The starting design is a 63-residue minibinder with two strands, a helix between them and long acidic loops. It has no reliably predicted position on its target, a PKD domain-containing protein from Actinomycetes.

Target sequence: MKKAMGERFDDSFRLWYYDNADHLEGPVTGTKASRIVEYTGFLQQALRDVSAWAEKGIRPNPSTRYELSGGQVAVPAKAAARRGVQPVVDLTANGADRIDVRAGETVTFKAEIQVPPGAGKVVSTEWDFRGEGAFDARPFGPVRRSVEVMTTFTYDTPGTYIAALRATAQRDGNAQTPFARMPNLGRARVTVH

Starting binder: RRRRRRYKMGIILVPFTDDDDDSERLERILEFAEDLADALDDDDDDDDDDVVVMIVLVSLSSS

Co-folded model of the target and the binder:
Amino acid sequence: MKKAMGERFDDSFRLWYYDNADHLEGPVTGTKASRIVEYTGFLQQALRDVSAWAEKGIRPNPSTRYELSGGQVAVPAKAAARRGVQPVVDLTANGADRIDVRAGETVTFKAEIQVPPGAGKVVSTEWDFRGEGAFDARPFGPVRRSVEVMTTFTYDTPGTYIAALRATAQRDGNAQTPFARMPNLGRARVTVH
Amino acid sequence: RRRRRRYKMGIILVPFTDDDDDSERLERILEFAEDLADALDDDDDDDDDDVVVMIVLVSLSSS
């Protein structure tokens, strides 16, 4: 039986895929923050985990599963199947990824946030309804690996908006530390007429 | 239908020791990482889209 490609046939390394992550060091500012997350927390977690692996034999979370389809990388939609360490954020506006509404109509946003098993818990959620990179933190309930949130927003001005939810996980569920914070984004497009 | 702008990053964790036997393992890991980076890199050379693939190797000597 021929083994599939990937790192799970050779337990010599781990590969963690990070969606929405830029390779530039430092804070992501401006409107880019609705599309890009910082990678510093990913690197901090990787350094901690590789150290524990080398020194104590504690294996890191499994490598991210991926497939190549049509020249593009595809990863599973669910965090437990995707693996790695990055939280997965599924955001919908009125139940869809893209909607058309009229100015003054209330949009219902729902998000499902899942941290891969062993990768920690959700410690913050932040919303940017207009794609301007201006995120406001909002309550999300208890610190857990899986979190669902729902909110509403009304757009008064016609335009196309990319609404974003930025969810951050932390391995120990510690919301107070600046270290090893692992963000991801969910986005929904709202065209307002 | 055009390419969507995607920012993607990979981090590879390698538990290294100061053992010469690890050099062949590292070489295979680097070959795998290079093949994966090639697979992630779109062969379309249109400069409009920033599909950025970065592989960061993290290794720590224990001695």

All structures and binding outcomes here come from computation, not measurement. Each candidate is compared with the template, the best design so far, and every substitution is in the binder.

## Positions 14 and 32

What happens with V14H in the first strand and F32R in the helix? The pair is disfavored by the calculation and is dropped. Both substitutions trade a hydrophobic side chain for a polar one, which could weaken the fold or a binding surface. Neither design docks reliably, so contacts cannot settle the cause.

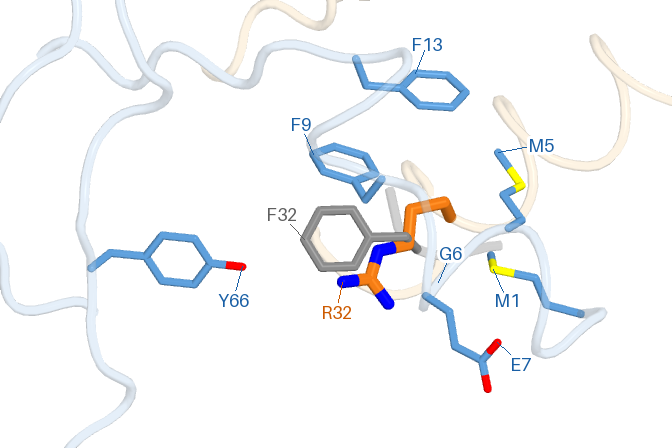
F32R, with the old side chain in gray, the new one in orange and target residues, including Phe9, Phe13 and Tyr66, in blue. Each close-up shows one of several predicted models, with close polar atoms joined by dashes; the text follows the consensus of the predictions, so the two can differ.

## Positions 7 and 15

How do Y7W and P15L, both in the first strand, fare? The calculation has no real preference, so the template stays. A larger aromatic ring and a leucine in place of rigid proline leave the binder's placement uncertain.

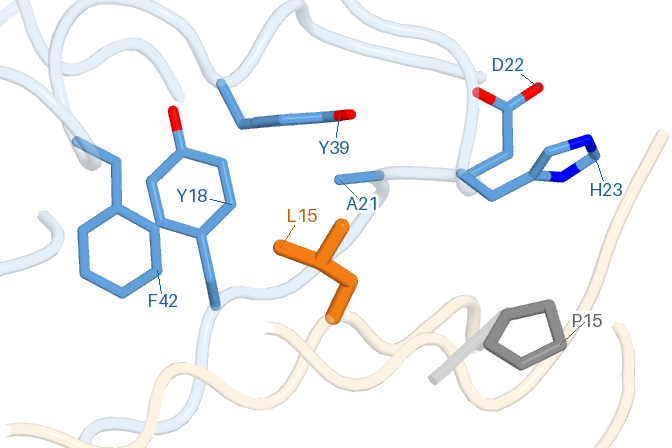
P15L, with the old binder laid onto the new pose and target residues including Tyr18, His23, Tyr39 and Phe42.

## Positions 14 and 29

Does combining V14I in the first strand with I29A in the helix matter? The result is essentially unchanged, and neither is kept. Contacts do appear where the template has no dependable ones: Ile14 grazes the target's Phe13 and Val50, and Ala29 rests against that same phenylalanine. They bring no overall advantage.

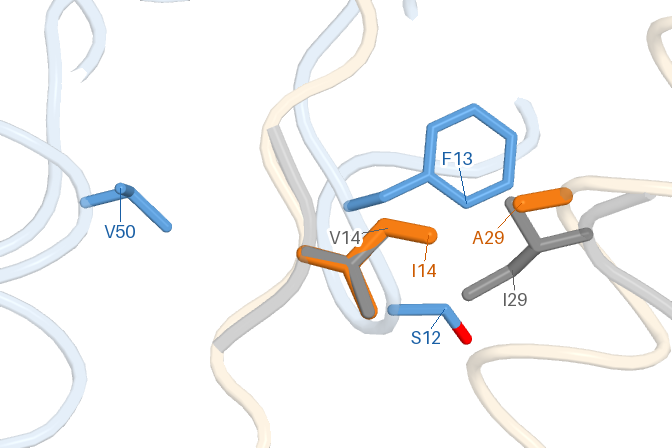
V14I and I29A with target residues Ser12, Phe13 and Val50.

## Positions 52 and 60

What about V52L in the second strand with L60F in the loop after it? This candidate is neither favored nor disfavored, and the template stands. Leu52 meets the target's His23, while Phe60 lies against target helix residues Val50, Ser51, Ala54 and Glu55. Even with these contacts, the larger hydrophobic side chains offer no net gain.

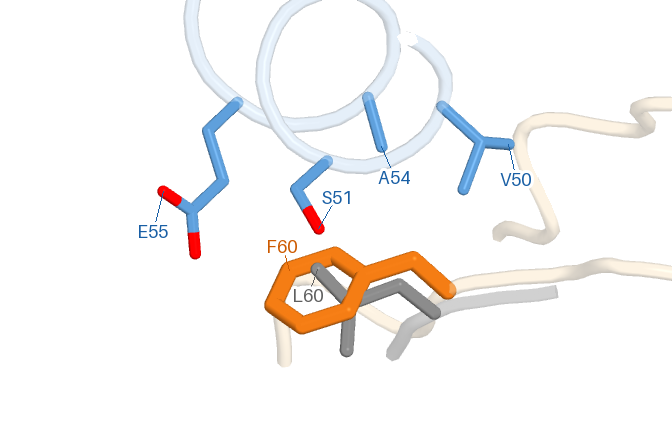
L60F with target residues Val50, Ser51, Ala54 and Glu55.

## Positions 6 and 7

How does the binder respond to R6Y and Y7A, early in the first strand? The calculation rates it about level with the template, which is retained. The pair removes a positive charge and shifts an aromatic ring back one position, but the docking remains unresolved.

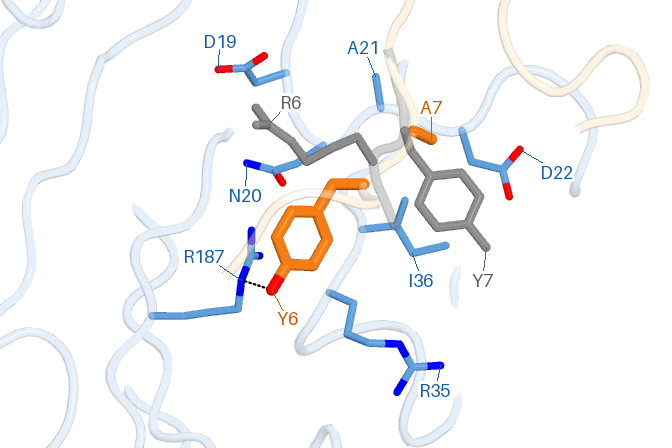
R6Y and Y7A with target residues including Asp19, Asn20, Asp22 and Ile36.

## Position 13

What does L13A do in the first strand? The calculation disfavors it, and leucine stays. Alanine removes most of a hydrophobic side chain and is less suited to strands. Either could matter, though neither design has a trustworthy pose to show which.

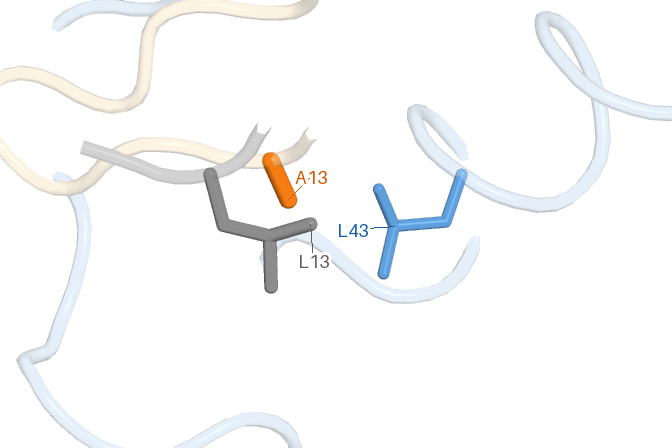
L13A, with the old binder laid onto the new pose and target residue Leu43.

## Positions 8 and 60

What follows from K8I in the first strand and L60K near the C-terminus? This candidate is favored by the calculation and becomes the template. Where placement was uncertain before, Ile8 now nestles against the target's Tyr17 and Val73, and Lys60 against its Ala54 and Glu55.

Isoleucine suits both a strand and those hydrophobic neighbors. Lysine can lay its carbon chain on alanine while bringing positive charge near glutamate. Both are plausible contributions, but the credit cannot be divided.

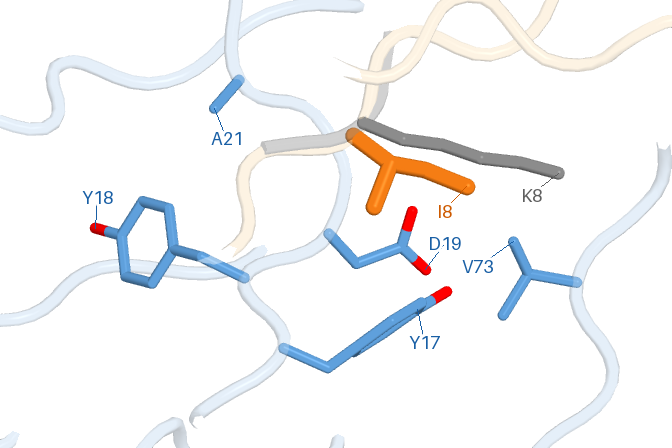
K8I with target residues including Tyr17, Tyr18 and Val73.

## Positions 11 and 12

Where do I11M and I12T, in the middle of the first strand, lead? The calculation strongly disfavors them, and both are discarded. In the template, Ile11 forms a backbone hydrogen bond with the target's Trp16 and fits against its Phe42, Leu43 and Ala46. The binder's Ile12 leans on target Phe13.

With the substitutions, the reliable pose disappears. Flexible methionine may brace the strand less well, and polar threonine may suit the aromatic neighbor poorly, but their effects are not separated.

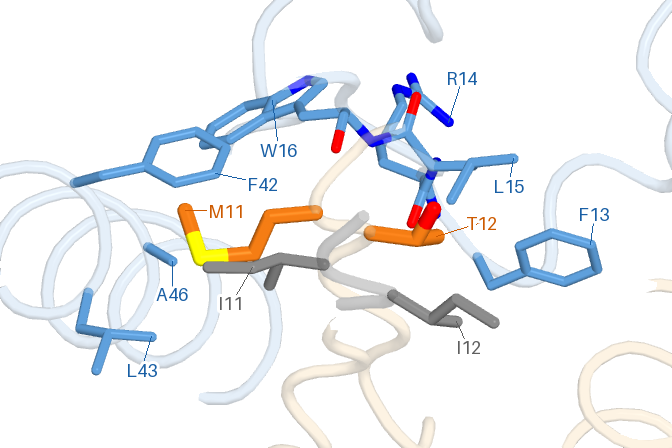
I11M and I12T, with the variant laid onto the earlier design's pose and target residues including Phe13, Trp16, Phe42 and Leu43.

## Position 39

What is the effect of A39P, late in the helix? It makes little difference to the calculation and is not adopted. Ala39 only brushes the target's Leu68 and Gly71, and Pro39 keeps no consistent contact, while the binder's Leu36 gains one with target Leu15. Proline usually disrupts helices, so its position near the end may explain the tolerance.

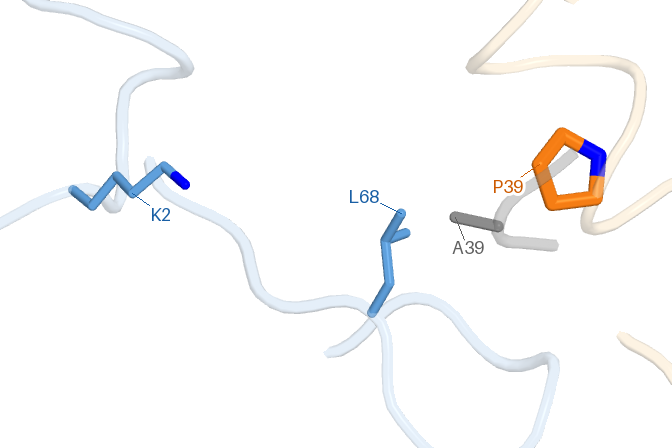
A39P with target residues Lys2 and Leu68.

## Position 25

Does R25K, exchanging one basic helix residue for another, change anything? It is favored by the calculation and is carried forward. Arginine and lysine both sit against the target's Ser12 and hydrogen-bond to its backbone, so local contacts do not explain the result. Far away, the backbone of the binder's Ser61 gains a hydrogen bond to target Glu55, perhaps reflecting a small shift in seating.

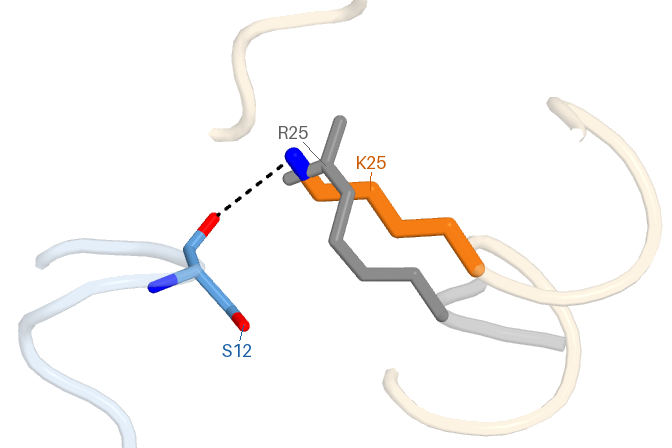
R25K with target residue Ser12.

## Position 58

How does V58Q in the second strand compare? The calculation sees it as roughly equivalent, so valine remains. Val58 contacts the target's Val50 and Ser51; glutamine keeps these, reaches Ala54 and hydrogen-bonds to Ser51.

Elsewhere, the binder's Met9 gains target Phe42, but its Ile11 loses target Tyr18 and its Pro15 loses target Val50. The gains and losses may cancel.

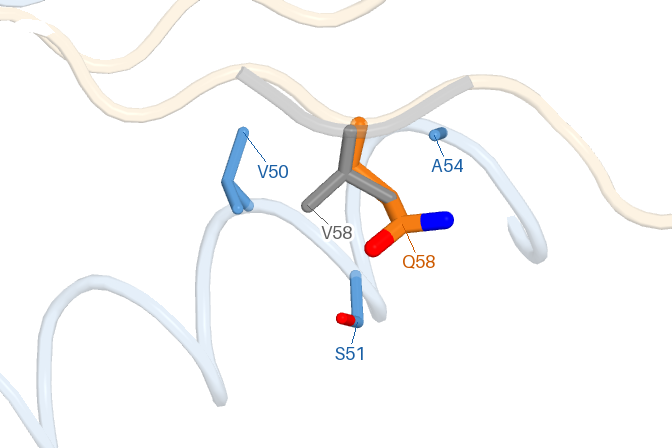
V58Q with target residues Val50, Ser51 and Ala54.

## Position 10

What comes of G10I in the first strand? The calculation favors it, making this the new template. Glycine barely reaches the target's Leu15 and Trp16, whereas isoleucine packs against Leu15. It probably both covers hydrophobic surface and steadies the strand.

The binder's Met9 also gains contact with target Asp22, and its Ile29 with target Phe9. The advantage survives the loss of Ile11's contact with target Leu43 and of backbone hydrogen bonds from the binder's Asp47 and Asp49 to target Gln72 and Gly71.

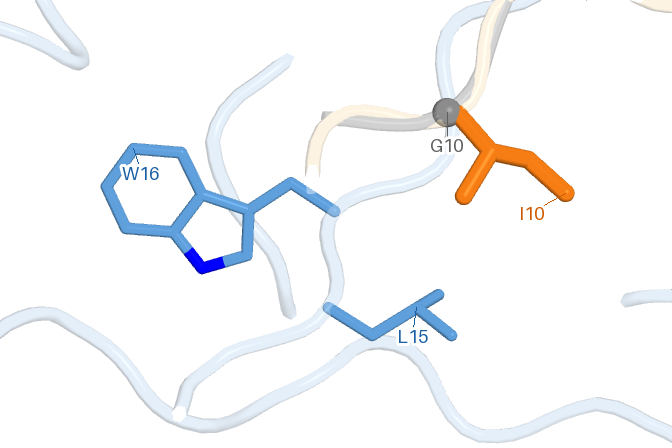
G10I with target residues Leu15 and Trp16.

## Positions 29 and 43

What do I29V in the helix and D43G in the following loop produce? The outcome is about even, and the template is kept. Ile29 spans the target's Phe9 and Phe13, while the shorter valine reaches only Phe13. Position 43 has no lasting contact either way.

The binder's Arg28 trades packing on target Phe9 for a hydrogen bond to target Ser12, and the Asp47 and Asp49 backbone bonds return. These may offset the reduced packing.

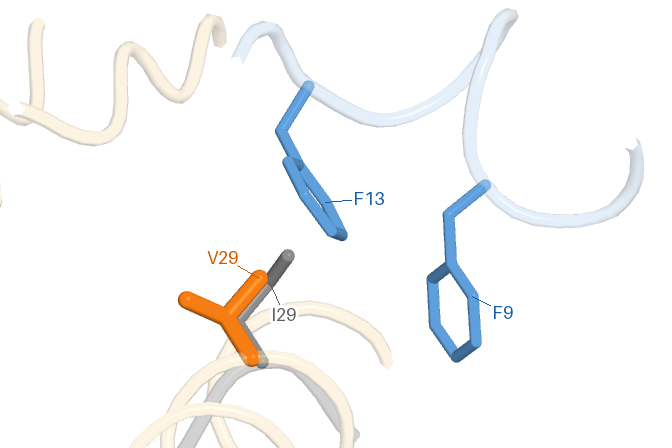
I29V with target residues Phe9 and Phe13.

## Positions 56 and 59

How do V56I and S59R in the second strand perform? Together they are favored by the calculation, and both enter the template. Position 56 stays against the target's Leu47, where isoleucine's extra carbon may improve the fit. Arg59, like serine, only skims target Ala54 and Glu55, though its charge could complement the glutamate.

The binder's Ala39 now packs against target Leu68, and its Asp47 and Asp49 regain their backbone bonds to target Gln72 and Gly71. Neither substitution can be credited alone.

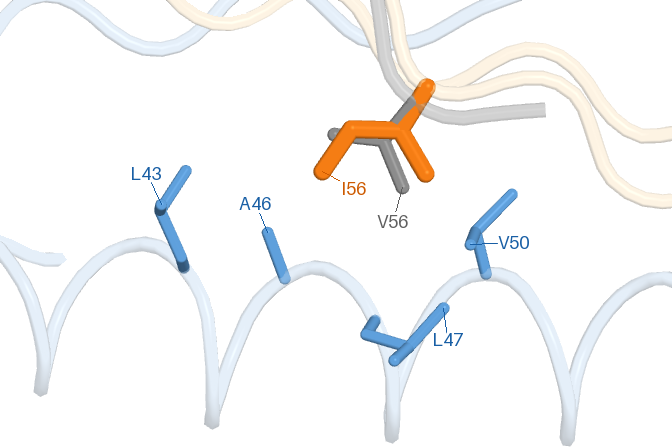
V56I with target residues Leu43, Ala46, Leu47 and Val50.

## Position 43

What does the loop substitution D43G do by itself? The calculation is largely indifferent, so aspartate stays. Asp43 has no persistent target contact, and glycine just grazes the target's Gly70 and Gly71. This side chain seems to contribute little.

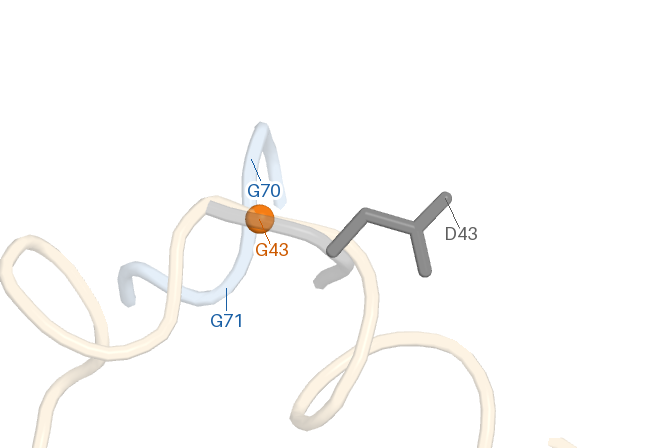
D43G, with the old binder laid onto the new pose and target residues Gly70 and Gly71.

## What the predictions favor

The best design carries K8I, G10I, R25K, V56I, S59R and L60K. It is strongly favored over the start and has a confidently predicted interface.

Final binder: RRRRRRYIMIIILVPFTDDDDDSEKLERILEFAEDLADALDDDDDDDDDDVVVMIILVRKSSS

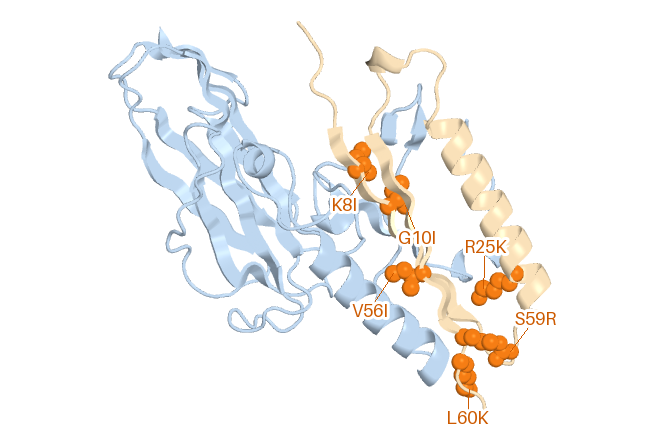
The whole final complex, with the target in pale blue, the binder in pale orange and side chains that differ from the start as orange spheres.

The predictions favor a hydrophobic binder strand that pairs with the target's strand edge. Binder residues 7, 8, 9, 11 and 13 make backbone hydrogen bonds along the target stretch from Arg14 to Ala21. Branched hydrophobic side chains suit this strand: Ile8 meets target Tyr17 and Val73, Ile10 and Ile12 share target Leu15, and Ile11 meets target Tyr18 and Phe42. The binder's Leu13 lies among target residues including Trp16, Ala46 and Val50.

Hydrophobic packing continues on both sides. From the binder's helix, Ile29 and Phe32 cover target Phe9 and Phe13, while Leu36, Ala39 and Leu40 surround target Leu68. From its second strand, Met54, Ile56 and Val58 follow the target helix along Leu43, Leu47 and Val50. At the edges, the favored design places Lys25 by target Ser12, and Arg59 and Lys60 near target Glu55.

The predictions argue against alanine at binder position 13 and prefer isoleucine to glycine at 10. They also disfavor V14H with F32R and, most strongly, I11M with I12T. An extra contact or hydrogen bond is not enough by itself to improve predicted binding, since it may come at the cost of packing elsewhere.